Mutations in a minibinder against an S1 motif domain-containing protein

The starting design was a helical minibinder of 67 residues: SEEFEEEFKEIVREARRTGDYVKGFQKALELAKEYVQSSEDPEEAFEIAEAKLDAFFDMMLEALENQ

Its target was an S1 motif domain-containing protein, or possibly one domain of it: MRQGVLMLTDHQECRVTVTAVAPVGVLVDADGDEGFIDQAKLPSWWSDVPHVSVGDRLRAVVLDASRTPPRLSALPGDMRRAETLRRTGQ

A model of the two together, with the target as the first chain:
């Protein structure tokens, strides 16, 4: 367990590993930091993309680092928006 | 649509009445999927539904943190 080394920041893109699956979403590990992706922020809710399982690796972006755990999204549209915000310093 | 808005409000009210916000969120997810799938403008419907679901999720987190 890493203590006080890294914190996720808004709009950060990261690769995460699913650690738990629940009806409302999934818990993930982002290099030692915990994150949560709610069901509406997973492509599988809106399309025929396969559902994720524990151990799966996903690309994600940080939506709100101030939450405990931080909120993330695996939606491609959110990734594009986050890239724009990073480039503009938002 | 007006029908989506009314059904969503009912889900919120039921969640507040029962305290079962997780079940309410699951119902909201299903309603939002149906709304987007049946909409004449799916991209607009998706943006509306996503905003509603974000608001519900925040409400659910606050309620659970206070339990």
């Amino acid at each position: 367990m890493r203590q006080g080394v890294l914190m996720l920041t808004d709009h950060q893109e990261c690769r995460v590993t699913v650690t738990a699956v629940a009806p409302v979403g999934v818990l993930v590990d982002a290099d030692g930091d915990e994150g949560f992706i709610d069901q509406a922020k997973l492509p599988s809710w809106w399309s025929d993309v396969p559902h994720v399982s524990v151990g799966d690796r996903l690309r994600a972006v940080v939506l709100d680092a101030s939450r405990t755990p931080p909120r993330l999204s695996a939606l491609p549209g959110d990734m594009r928006r986050a890239e724009t915000l990073r480039r503009t310093g938002q | 649509s007006e029908e989506f808005e009314e059904e969503f409000k009912e889900i919120v009210r039921e969640a507040r009445r029962t305290g079962d916000y997780v079940k309410g969120f699951q119902k909201a997810l299903e309603l939002a999927k149906e709304y987007v799938q049946s909409s004449e403008d799916p991209e607009e419907a998706f943006e509306i539904a996503e905003a509603k679901l974000d608001a519900f999720f925040d409400m659910m987190l606050e309620a659970l943190e206070n339990q």

Every structure and every effect on binding described here was predicted by computation, not measured.

The binder sat on the target through helices 2 and 3. On helix 2, V22, F25 and Q26 covered the target's P23–V24 loop, while L29, E30 and K33 gathered around the target's W45. The neighboring target residue, W46, met binder V36, F46 and L53. Along helix 3, F57 lay on target strand residues, and the acidic E50, D54 and D58 faced a basic patch formed by the target's K41, R67 and R71. Each round tested a mutation in the best design so far, called the reference, which at first was the starting design.

Round 1. Of the reference and the F57D variant, the better predicted binder was the reference, by far. F57 had rested against the target's F36, D38 and R71, and with aspartate there the binder could not be placed reliably. Losing the ring probably left that surface uncovered, and the new negative charge may have repelled D38.

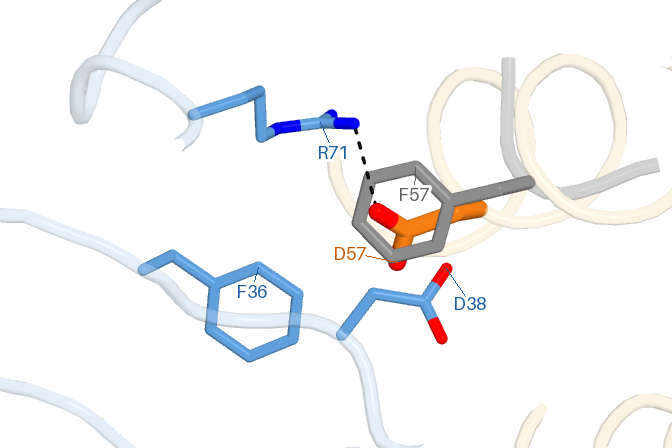
F57D, with the old side chain in gray, the new one in orange, and target residues F36, D38 and R71 in blue. These views use one predicted model apiece and draw its polar contacts as dashes; only those that persist from model to model count as bonds in the text.

Round 2. L29E, placed in the reference, seemed strongly unfavorable to predicted binding. L29 had nestled against the target's Q39, A40 and W45, with a backbone hydrogen bond to W45. The variant had no dependable bound arrangement, plausibly because a carboxylate is costly to take out of water at a site suited to a hydrocarbon.

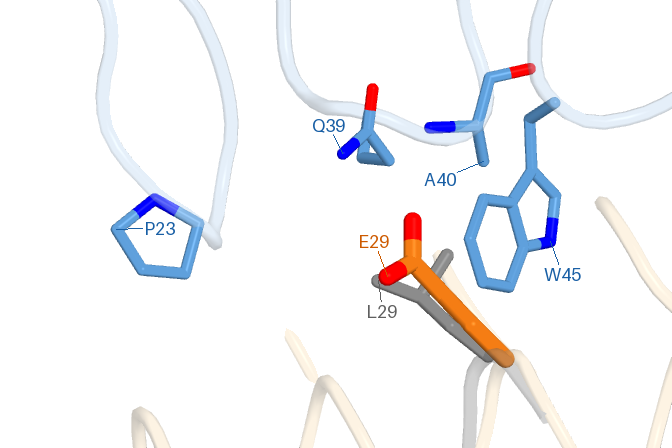
L29E laid onto the reference's pose, with target residues P23, Q39, A40 and W45.

Round 3. For F25R, the model expected binding to fall sharply. The phenylalanine on helix 2 had covered the target's V24 and D38. Arginine could in principle pair with D38, but no convincing complex emerged, suggesting that nonpolar cover mattered more here than a complementary charge.

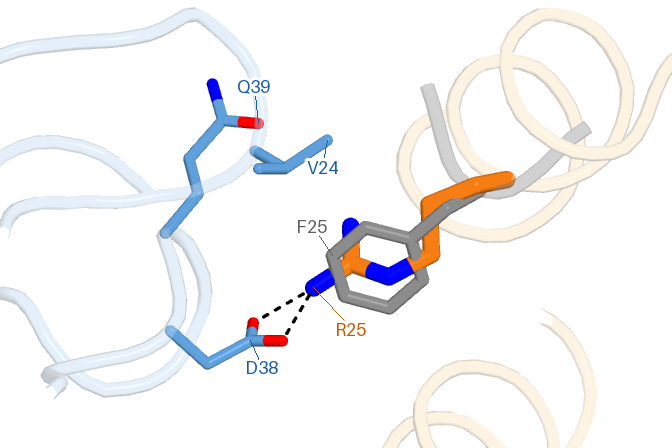
F25R beside target residues V24, D38 and Q39.

Round 4. The verdict on L29I was that it was predicted to bind far worse. Leucine's fit against the target's Q39, A40 and W45 gave way to an uncertain placement of the binder. Isoleucine has the same size and is also nonpolar, but it branches nearer the backbone, so the site appeared to select for shape as well.

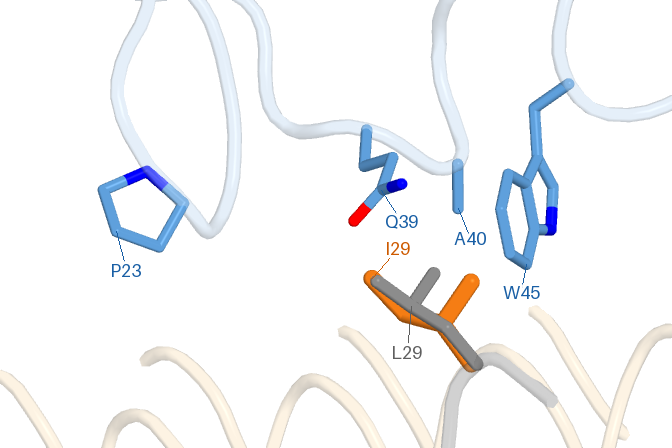
L29I among target residues P23, Q39, A40 and W45.

Round 5. Between the reference and the A32I variant, the prediction heavily favored the reference. A32, on helix 2, had only grazed the target's W46, and the variant found no well-defined position on the target. That light contact perhaps marked a tight space with no room for a branched side chain.

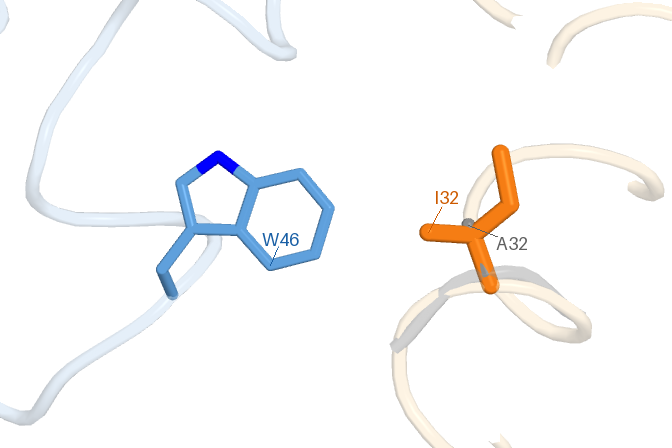
A32I superimposed on the reference's pose, next to target residue W46.

Round 6. In the reference, K33L appeared highly unfavorable to computed binding. K33, also on helix 2, had lain along the target's W45, whereas the leucine variant could not be docked with confidence. Lysine offers a long chain and a positive tip, both of which suit a tryptophan ring, and leucine may have lacked the reach, the charge or both.

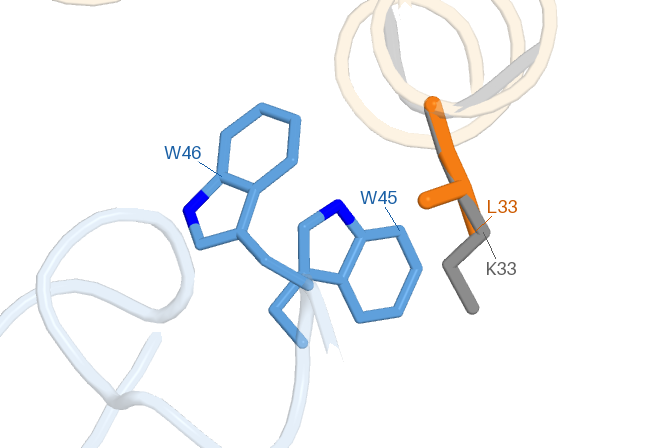
K33L laid onto the reference's pose, with target residues W45 and W46.

Round 7. For F46H, binding was expected to fall. Histidine on helix 3 still touched the target's W46, as phenylalanine had, and binder E50 gained a salt bridge to the target's R81. The contacts alone did not explain the loss, though a smaller, more polar ring may have been a poorer partner for tryptophan.

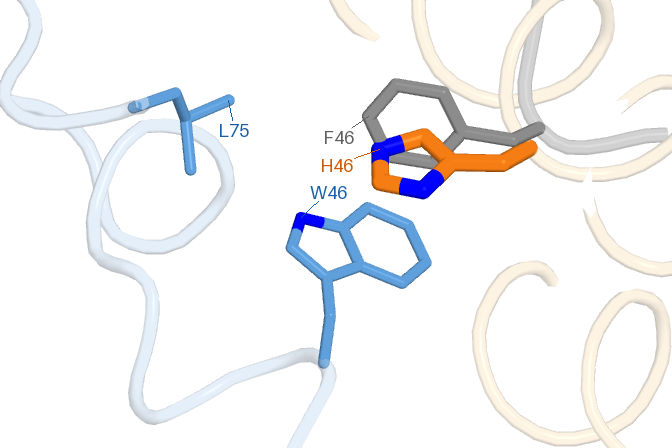
F46H near target residues W46 and L75.

Round 8. The result for F57Y was better predicted binding, and this variant became the reference. Tyrosine kept the ring's contacts with the target's F36, D38 and R71. Elsewhere, binder Q26 gained contact with target V24, and binder D54 no longer sat near the like charge of target D38. Those shifts may have helped, and a ring with a polar edge plausibly suited this partly charged surface.

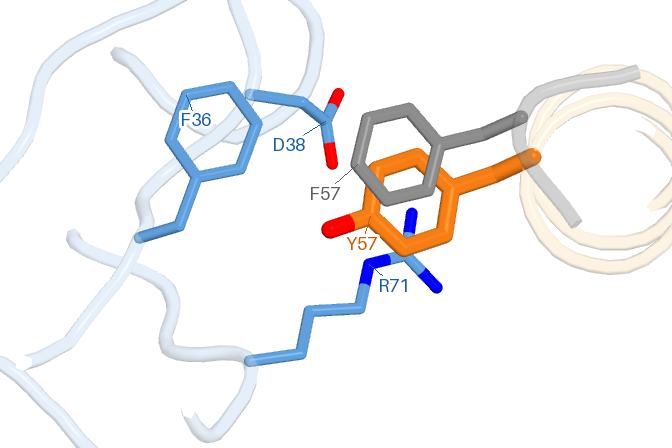
F57Y against target residues F36, D38 and R71.

Round 9. Of the reference, now carrying Y57, and its F46L variant, the reference was the better modelled binder. Leucine kept contact with the target's W46, but the salt bridge between binder E50 and target K41 disappeared. Together with F46H, this suggested that position 46 benefited from being both aromatic and nonpolar.

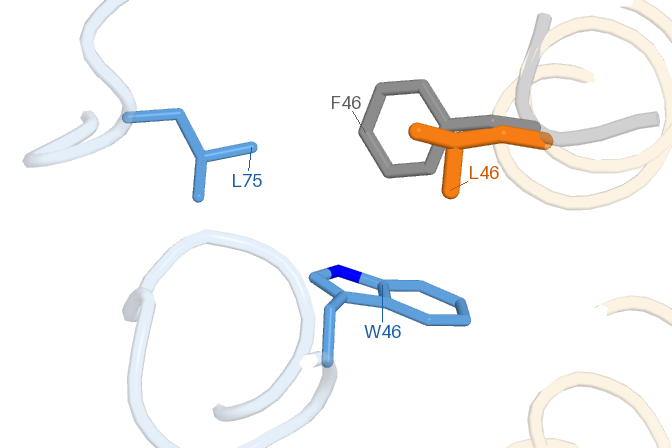
F46L near target residues W46 and L75.

Round 10. K33M seemed very unfavorable to predicted binding. Lysine had leaned on the target's W45, and methionine yielded no trustworthy complex. Because methionine is also long and unbranched, the missing positive charge became a likelier explanation for both this result and that of K33L.

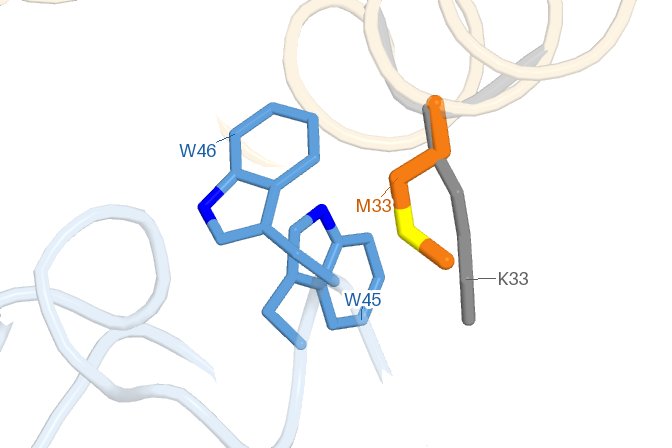
K33M overlaid on the reference's pose, with target residues W45 and W46.

Round 11. For E50Y, the model expected binding to drop steeply. In the reference, E50 on helix 3 formed salt bridges with the target's K41 and R81, although it lay close to the acidic D78. With tyrosine, the binder's placement was unresolved. The bulky ring probably fitted poorly among these charged residues and could not replace glutamate's polar contacts.

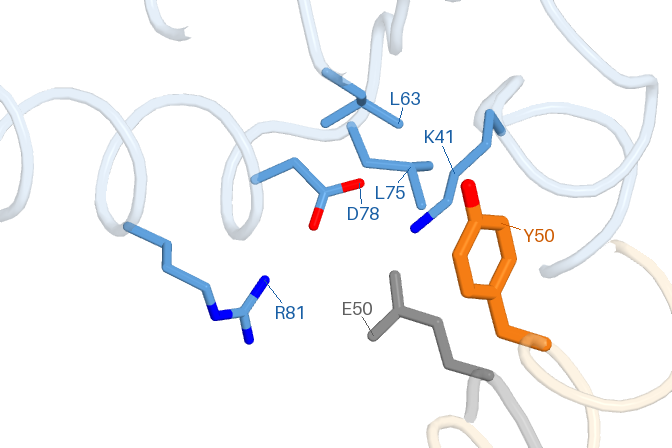
E50Y among target residues K41, L63, L75, D78 and R81.

Round 12. As for L29V, it was predicted to bind much worse. Valine still reached the target's Q39 and W45, but lost the contact with A40 and the backbone hydrogen bond to W45. It shares isoleucine's early branch and is shorter, which supported the idea that this site needed leucine's shape and reach.

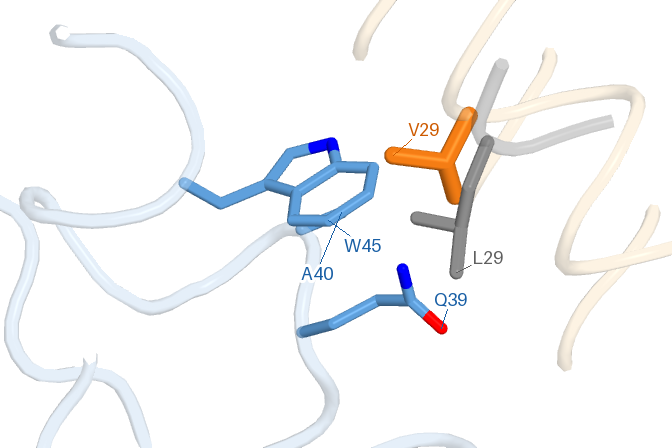
L29V beside target residues Q39, A40 and W45.

Round 13. Of the reference and the K33R variant, the better predicted binder was the variant, which became the reference and carried F57Y/K33R. Arginine lay against the target's W45 just as lysine had, so no new contact accounted for the gain. Its flat, positively charged guanidinium group may have made a better cation–π partner for the ring.

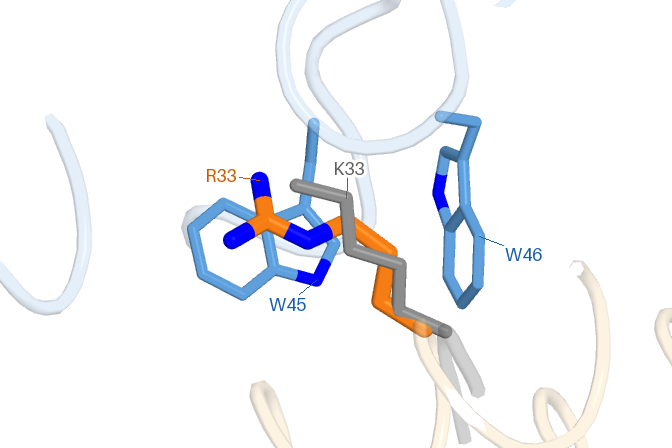
K33R beside target residues W45 and W46.

Round 14. L29E, now placed in the F57Y/K33R reference, again looked strongly unfavorable to computed binding. Leucine had still touched the target's Q39, A40 and W45 and kept its backbone hydrogen bond, while glutamate left no credible binding mode. The gains elsewhere apparently could not offset a charge at this site.

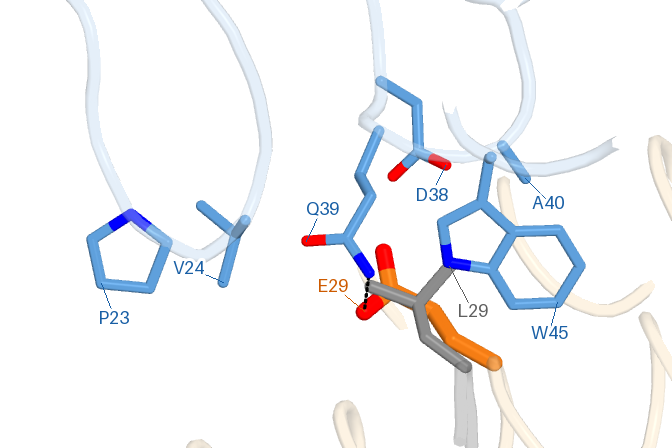
L29E among target residues P23, V24, D38, Q39, A40 and W45.

Round 15. For R33A, binding was expected to fall a long way. Alanine removed most of the side chain that had covered the target's W45, and the complex was no longer predicted with any certainty. As with leucine and methionine, this fitted a need for a long, positively charged residue.

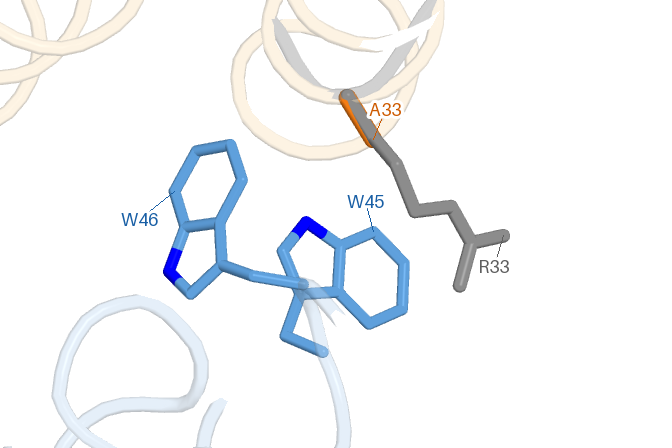
R33A laid onto the reference's pose, with target residues W45 and W46.

Round 16. The upshot for E50Q was better predicted binding, and the mutation was kept. Glutamate had paired with the target's K41 while sitting near the like charge of D78. Glutamine instead formed hydrogen bonds with K41 and the backbone of target A40, and binder L53 also came into contact with A40. The neutral amide probably relieved the repulsion while preserving a size and polarity that tyrosine had not.

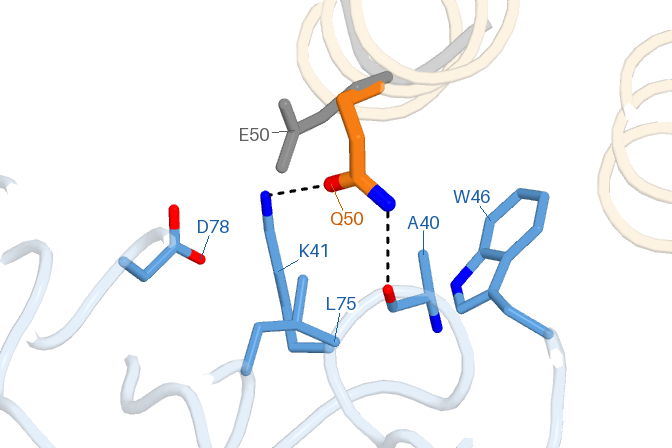
E50Q among target residues A40, K41, W46, L75 and D78.

The best design overall carried K33R/E50Q/F57Y and was predicted to bind far better than the start, with a confidently modelled interface. In that complex, R33 also formed a hydrogen bond to the backbone of the target's W45.

Its sequence was: SEEFEEEFKEIVREARRTGDYVKGFQKALELAREYVQSSEDPEEAFEIAQAKLDAFYDMMLEALENQ

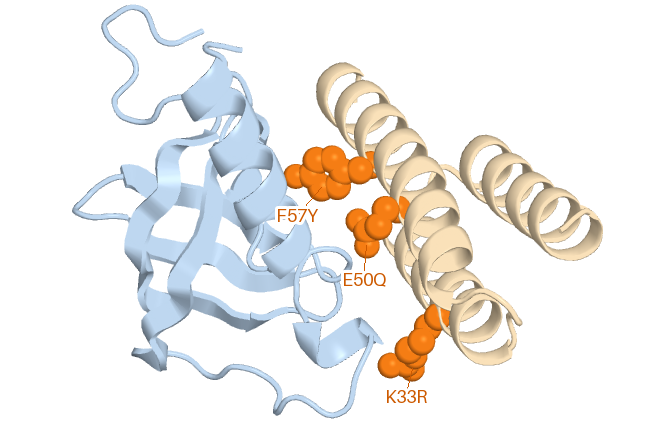
The whole final complex, with the target in pale blue, the binder in pale orange and the side chains that differ from the start as orange spheres.

The predictions favored a binder that fitted closely around the target's W45 and W46. On the binder, that meant leucine at 29, a small residue such as alanine at 32, and phenylalanine rather than histidine or leucine at 46. Position 33 did best with a long, positively charged side chain, arginine ahead of lysine. Aromatic rings were favored on either side of the target's D38, with phenylalanine at 25 and preferably tyrosine at 57. At 50, near both K41 and D78 of the target, neutral glutamine was preferred to an acid. Binder D54 and D58 formed salt bridges to the basic patch in both the starting and final designs, but their importance was not tested.

The predictions argued against replacing F25, L29 or the ring at 57 with the charged residues tried. They also disfavored β-branched side chains at 29 or 32, nonpolar ones at 33, and a bulky ring at 50.